A binder for this site on the ribonuclease P protein component from Spirochaetales has to cover a patch of aromatic and aliphatic side chains while accommodating the arginines around its rim. Burying the patch means bringing helices close to charged groups that need either water or a polar partner. All structures here were predicted, and effects on binding were judged from those models and how their interfaces scored, without any measurement.

Target: MGFGFSKDKRITESFEISKLFREGECFSCYGARLFLRSNGLEFNRVVFTLSRKYGTAVERNRSKRLSRECYRLIQNDLNQGFDFSLLVYPGNDTFLHRKNQIESLFSKAGILIKN

Starting binder: QDEQSIIRYYATALEYKSFLSEEGFEVFLSLKELLKTGDLSPKTRKELEEIQEEMEEKIIKEIESQ

Predicted structure:
């Protein structure tokens, strides 16, 4: 559920998602992974994914929405010019846990801006 | 470990139901690393690159179905 923040920009073309998985760097934390690749644009783009055995359709939709909302809160704290995929496995689906997962991954990737 | 065994391993791995599962994704990452750093004959490299492409197609298909 959004708080009026800018909408996340998404990777829409299959060949670009394929390139991300082929060429991108992978970072991991408990329950989630991040694939990241430089894109040559002035903004970031994202795709939200789940593992196959995540859960019911309702649980999957909720998890993707949770990831999107957490990302929207942090997106302006990131260096720009990257495509990335966030892959989430079944686990603790609280807002705080997801936010911590996402922050950890972007910190490991070295694109989280410190203020 | 001979190159034919390596090709057979990854060709068999294409039978995984998902490369976004924890097990499937680790196999995908291992092939990616092998192609990046391995000392492979050109024939074997080509075979493994074709398998990698098939894994990527399955990943994309799974993402699009979500």
């Amino acid at each position: 559920m959004g708080f009026g923040f800018s909408k996340d920009k998404r990777i829409t073309e299959s060949f670009e998602i394929s390139k991300l998985f082929r060429e991108g760097e992978c970072f991991s934390c408990y329950g989630a992974r991040l694939f990241l690749r430089s894109n040559g644009l002035e903004f970031n783009r994202v795709v939200f994914t789940l593992s196959r055995k995540y859960g019911t359709a309702v649980e999957r939709n909720r998890s993707k929405r949770l990831s999107r909302e957490c990302y929207r809160l942090i997106q302006n704290d990131l260096n720009q010019g990257f495509d990335f995929s966030l892959l989430v496995y079944p686990g603790n689906d609280t807002f705080l846990h997801r936010k911590n997962q996402i922050e950890s991954l972007f910190s490991k990737a070295g694109i989280l801006i410190k203020n | 470990q001979d190159e034919q065994s390596i090709i057979r391993y990854y060709a068999t791995a294409l039978e995984y139901k998902s490369f976004l599962s924890e097990e499937g994704f680790e196999v995908f990452l291992s092939l990616k690393e092998l192609l990046k750093t391995g000392d492979l004959s050109p024939k074997t490299r080509k075979e493994l690159e074709e398998i990698q492409e098939e894994m990527e197609e399955k990943i994309i298909k799974e993402i699009e179905s979500q």

The starting design was the first reference. Its helix 2 laid F25, F28 and L29 across the target's F21, C26, F35 and L87, while helix 3 ran along the target helix bearing S14, I17, S18 and R22. The loop before helix 2 reached the target's R52. Edits are numbered by binder position.

## Step 1: E53G/Q66M

E53G/Q66M scored below the reference. E53, in helix 3, had only grazed the target's R22, while the terminal Q66 had lain against target L50 and hydrogen-bonded to its backbone. The variant could not be placed reliably, so its contacts are unknown. Glycine may loosen a helix and methionine lacks glutamine's amide, so either could have contributed.

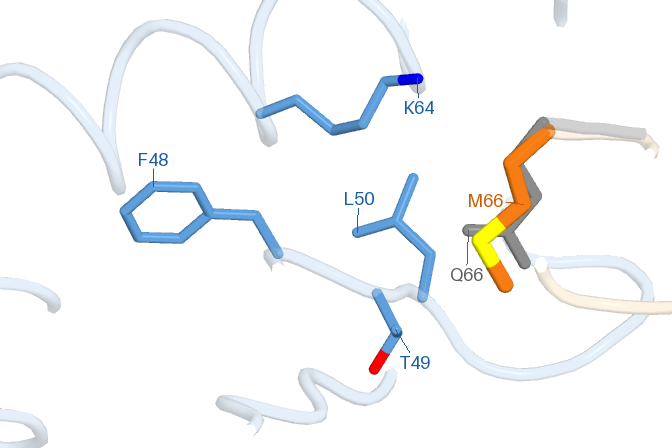
Q66M near target F48, T49, L50 and K64, with the old side chain gray, the new one orange and target residues blue. The close-ups each come from a single predicted structure, whose polar contacts are dashed; the text goes by what most predictions agree on, which may be fewer bonds.

## Step 2: F28V/Q66M

With F28V/Q66M, the modelled interaction got much weaker. F28, in helix 2, had nestled against the target's F21 and F35, and a short valine would probably leave a gap there. Again the model settled on no trustworthy arrangement. Since Q66M was present both times and never tried alone, its share of the loss is unknown.

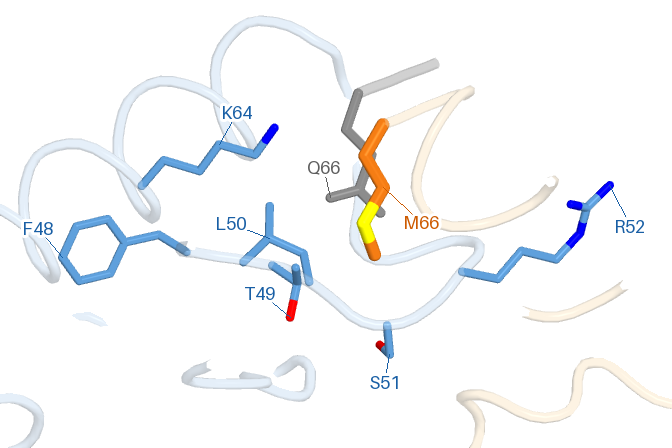
Q66M beside target F48, T49, L50, S51, R52 and K64.

## Step 3: F25M

F25M came out far ahead in the prediction and became the reference. The phenylalanine in helix 2 had touched target F21, R33, F35 and L87. Methionine kept only R33 and F35, and the binder's E22 gained a salt bridge to R33. My reading is that a slim, flexible side chain fitted this crowded spot more easily than a ring, leaving the arginine better placed to pair.

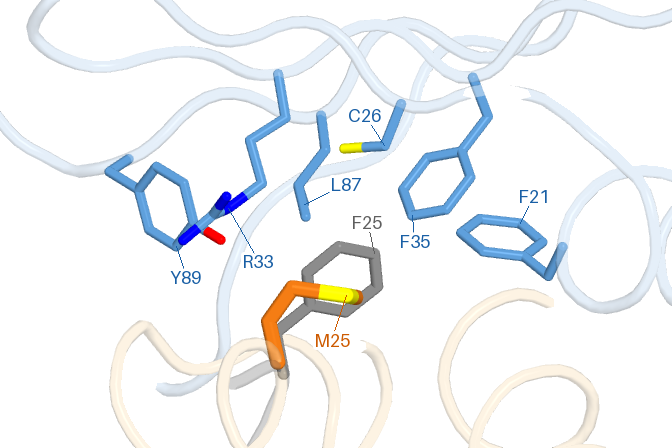
F25M among target F21, C26, R33, F35, L87 and Y89.

## Step 4: Q52K/E64F

Q52K/E64F, both in helix 3, ranked far lower than the reference. Q52 had rested against target R22, whereas lysine hardly reached it and brought a like charge. F64 traded a hydrogen bond to target S14 for nonpolar contact with S14 and I17, and the binder's E56 lost its bond to target S18. Repulsion and lost polar contacts are both plausible causes.

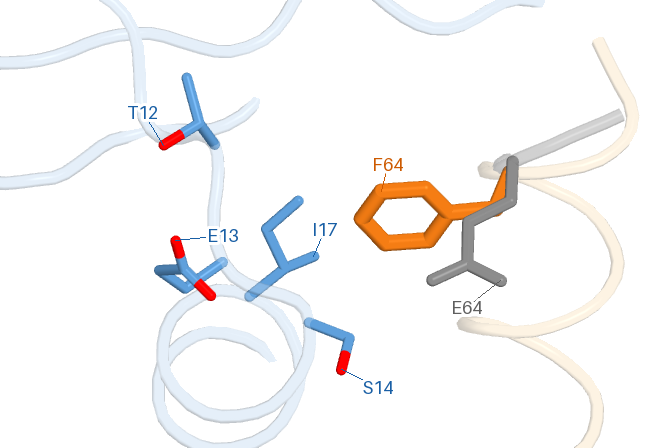
E64F next to target T12, E13, S14 and I17.

## Step 5: L29F

L29F scored far below the reference. Leucine in helix 2 had sat against target C26 and F35. The ring kept both and added R33, while the binder's M25 picked up target L87. More contact evidently did not mean a better fit. As at position 25, a ring may have crowded the space beside R33.

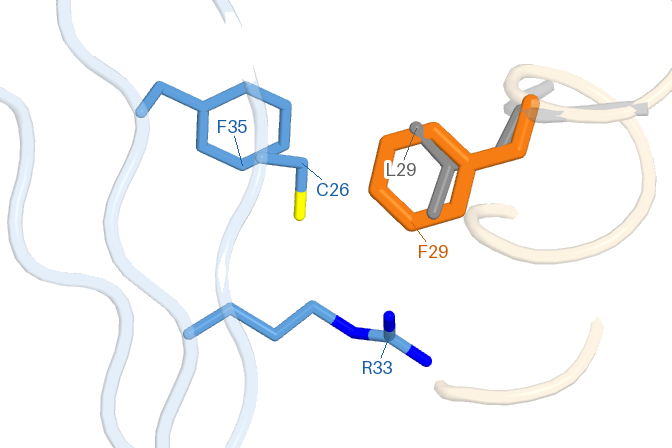
L29F against target C26, R33 and F35.

## Step 6: E56A

E56A strengthened the modelled interaction and was carried forward. This helix 3 glutamate had made a hydrogen bond to target S18 and a salt bridge to R22. Alanine gave up both but still touched R22, and the binder's E53 now lay against that arginine too. Perhaps those polar bonds had not repaid the cost of taking a carboxylate partly out of water.

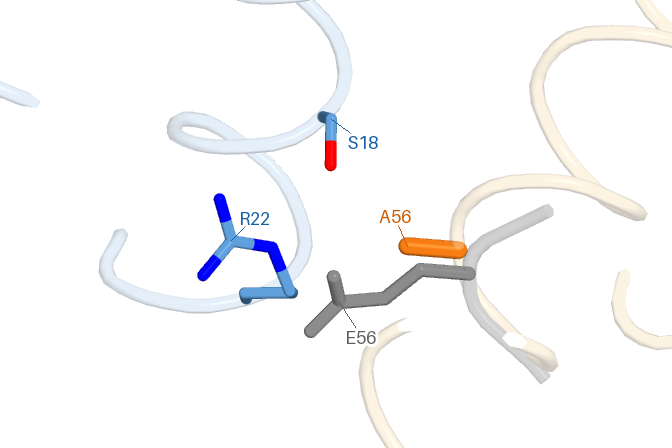
E56A facing target S18 and R22.

## Step 7: L20G

L20G came out far behind in the prediction. The loop leucine had covered target L87, and glycine instead made a backbone-to-backbone hydrogen bond with target R52. Contacts shifted widely: the binder's M25, F28 and E62 gained partners, but K17 left R52, and E64 and Q66 lost their hydrogen bonds. This suggests that the leucine had helped hold the whole binder in position.

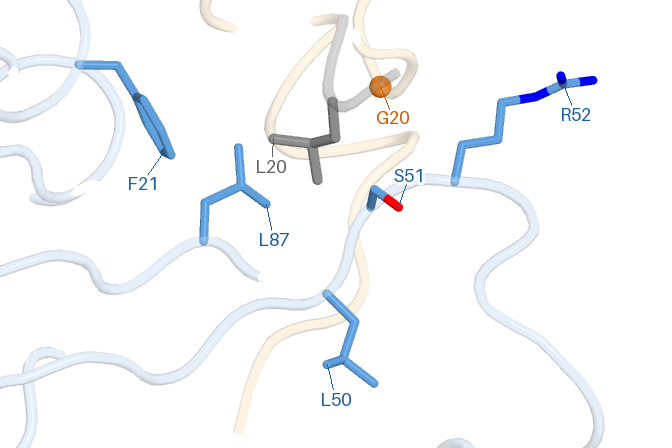
L20G near target F21, L50, S51, R52 and L87.

## Step 8: D2S

D2S left the ranking essentially unchanged, and the reference was kept. Neither aspartate nor serine at this position near the binder's N-terminus made a consistent contact with the target, so there was little to gain or lose.

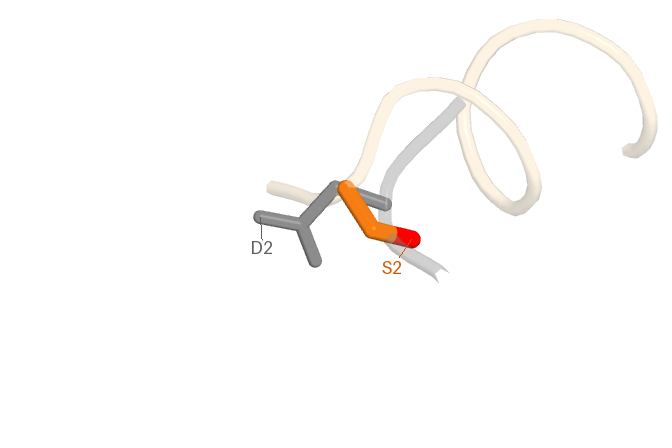
D2S, with no target residue close enough to be drawn.

## Step 9: E22S/F28P

For E22S/F28P, the modelled interaction was far weaker. In helix 2 of the reference, E22 lay against target Y89 and F28 against target F21. The variant had no dependable docking position. Proline removes the ring and tends to break a helix, while serine loses the glutamate's reach and charge, but the pair cannot tell us which mattered more.

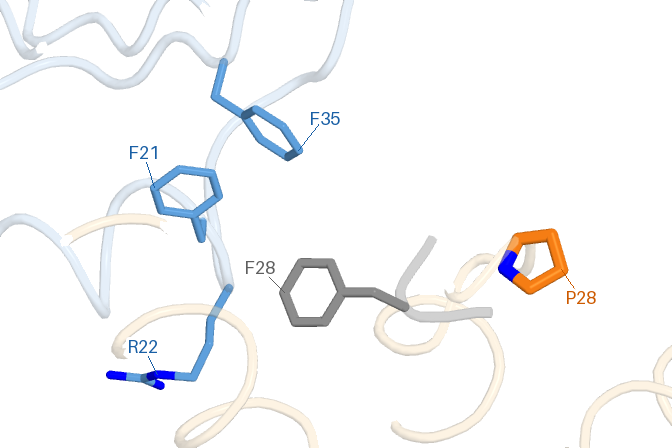
F28P with target F21, R22 and F35, the variant laid onto the earlier design's pose.

## Step 10: K17Q

K17Q scored about level with the reference and was not adopted. The loop lysine had leaned on target R52 despite their like charges, and glutamine made no lasting contact. The binder's L20 gained contact with target S51 and a backbone bond to R52, and I60 reached target S14, while E64 lost its hydrogen bond there. Relieving the apparent repulsion brought no net benefit.

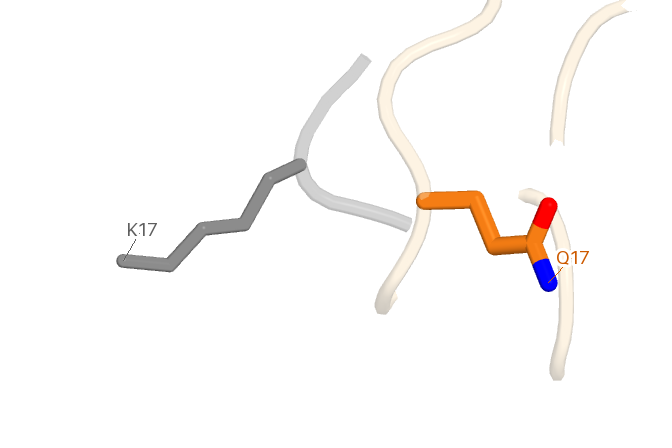
K17Q, the old binder laid onto the new pose, with no target residue close enough to be drawn.

## Step 11: S21T

S21T made no real difference in the prediction, so the reference stood. The loop serine had only brushed target R52 and Y89. Threonine settled against R52 as the binder's K17 left it, and L20's backbone bond to R52 and I60's contact with target S14 appeared again. The loop seemed able to meet this arginine in several roughly equivalent ways.

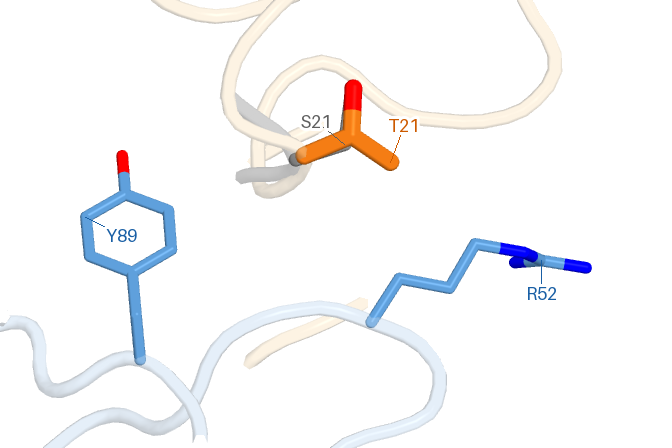
S21T beside target R52 and Y89.

## Step 12: Q52Y/E64T

Q52Y/E64T ranked lower than the reference. Tyrosine kept the glutamine's contact with target R22 and added a hydrogen bond to its backbone, and the binder's E53 formed a salt bridge with it. But T64 scarcely reached target S14, losing the glutamate's bond, and Q66 no longer nestled against target L50. Losses at the end of helix 3 may have outweighed the gains, though neither edit was isolated.

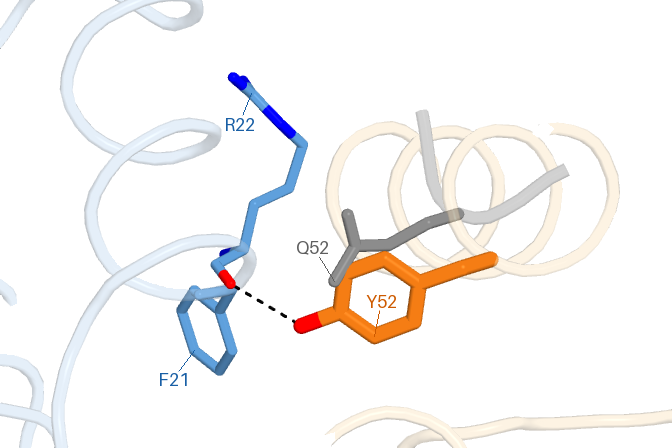
Q52Y near target F21 and R22.

## Step 13: K32L/E53W

K32L/E53W fell far behind in the prediction. K32, in helix 2, had hydrogen-bonded to the backbone of target F21, R22 and G24, where a helix ends and leaves carbonyls exposed. Leucine cannot donate such bonds and merely touched R22. Tryptophan at 53 contacted R22 as the glutamate had. I suspect the lost lysine, although the added bulk and lost negative charge at 53 could also matter.

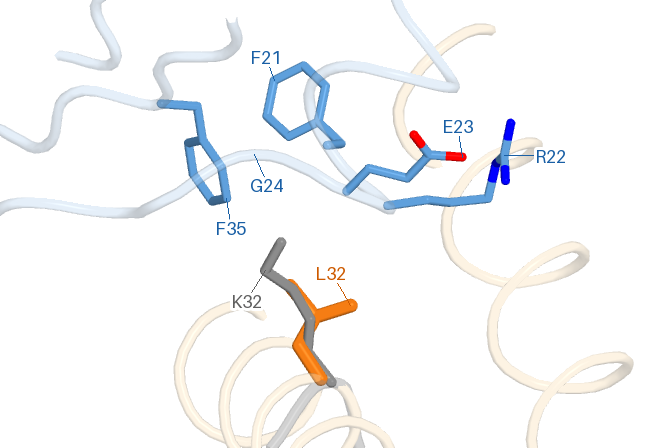
K32L by target F21, R22, E23, G24 and F35.

## Step 14: K17D

With K17D, the modelled interaction stayed about the same, and the edit was dropped. Aspartate turned a like-charge encounter with target R52 into a salt bridge, while the binder's E53 lost contact with target R22. Positive, neutral and negative residues had now scored alike at 17, perhaps because water screens charges at this edge.

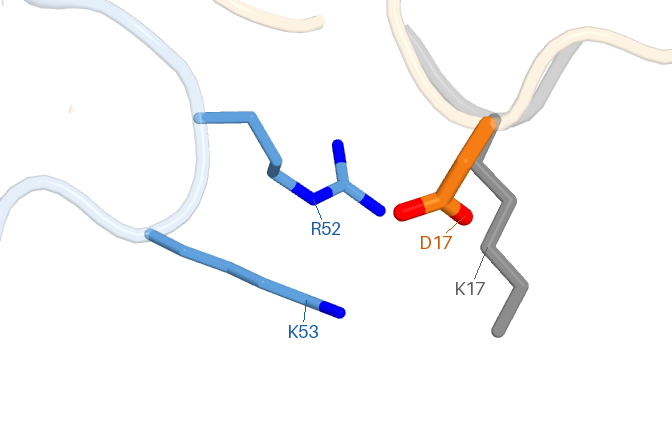
K17D near target R52 and K53.

## Step 15: A56V/I60V

A56V/I60V scored above the reference and replaced it. Valine at 56 reached target S18 as well as R22. The shorter valine at 60 kept target I17 and S18 and added S14, while the binder's Q52 came away from R22. Growing one side chain and trimming another a turn along may have seated helix 3 more evenly, but the credit belongs to the pair.

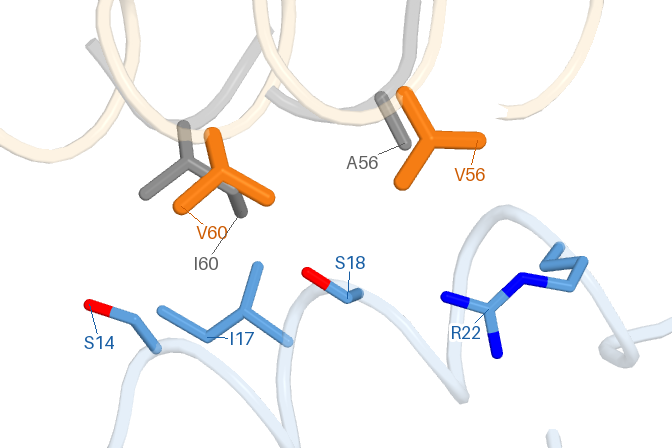
A56V and I60V along target S14, I17, S18 and R22.

## Step 16: I59T

I59T came out behind in the prediction. Both residues, in helix 3, touched target F21. In the loop, the binder's L20 gained target S51 and the backbone bond to R52 while K17 left R52, shifts also seen in step 10 without penalty. The likelier cause was putting a smaller, hydroxyl-bearing side chain against an aromatic ring.

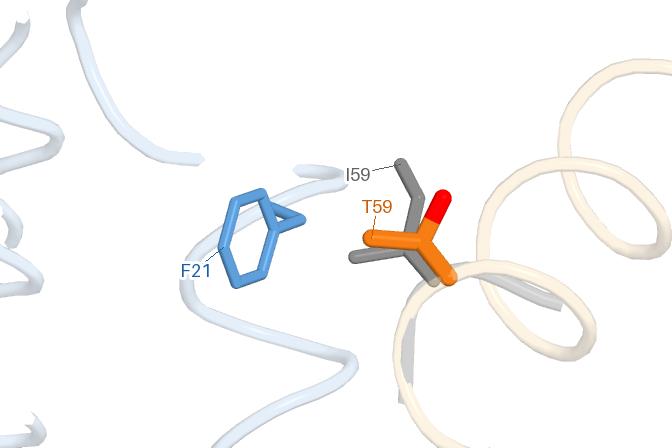
I59T against target F21.

## Step 17: E26D

E26D ranked about even with the reference, which was retained. The shorter aspartate in helix 2 preserved the salt bridge to target R33, suggesting that either acid could reach this flexible partner.

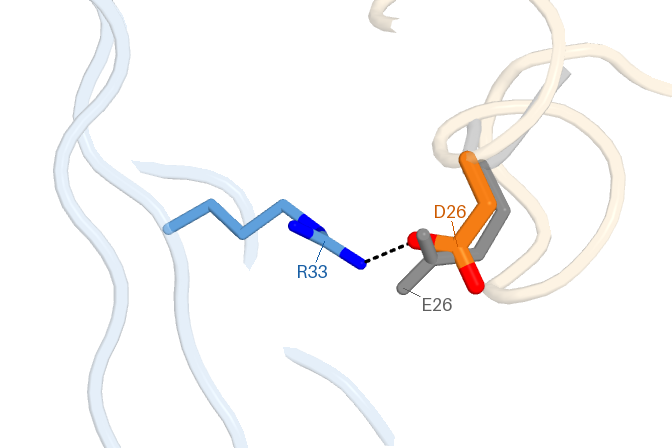
E26D paired with target R33.

## The resulting design

The best design was the reference from step 15, carrying F25M/E56V/I60V relative to the start. It ranked far higher than the starting binder, and its interface was predicted with confidence.

Final binder: QDEQSIIRYYATALEYKSFLSEEGMEVFLSLKELLKTGDLSPKTRKELEEIQEEMVEKIVKEIESQ

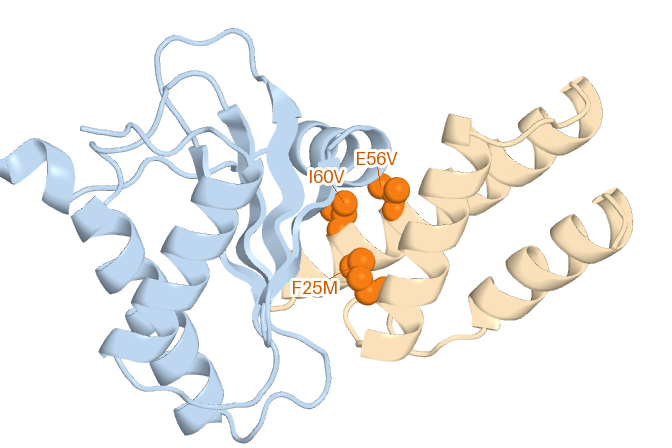
The whole final complex, target pale blue and binder pale orange, with side chains that differ from the start as orange spheres.

## What this target wants

The predictions favor a nonpolar core of well-matched side chains over the target's F21, C26, F35 and L87. On the binder, that means leucine at 20, methionine at 25, leucine at 29 and isoleucine at 59, with I63 also covering F21 but untested. F28 looks worth keeping, although it was only replaced alongside other edits. Against the target's S14 to R22 helix, the models prefer a small nonpolar residue to glutamate at binder position 56, and valines at both 56 and 60 did best.

Around that core, the favored design offers target R33 acids at 22 and 26, where aspartate also served at 26. It keeps K32 for the exposed backbone at the target helix's end, E64 for S14 and Q66 for the L50 backbone, though support for E22 and these three comes from paired edits. Binder positions 2, 17 and 21 tolerated the changes tried.

The predictions argue against phenylalanine at 25 or 29, glycine at 20, threonine at 59 and, on general grounds, proline within helix 2. An extra contact or salt bridge was no guarantee of stronger predicted binding, and the gains came from adjusting the size and polarity of side chains already in the interface.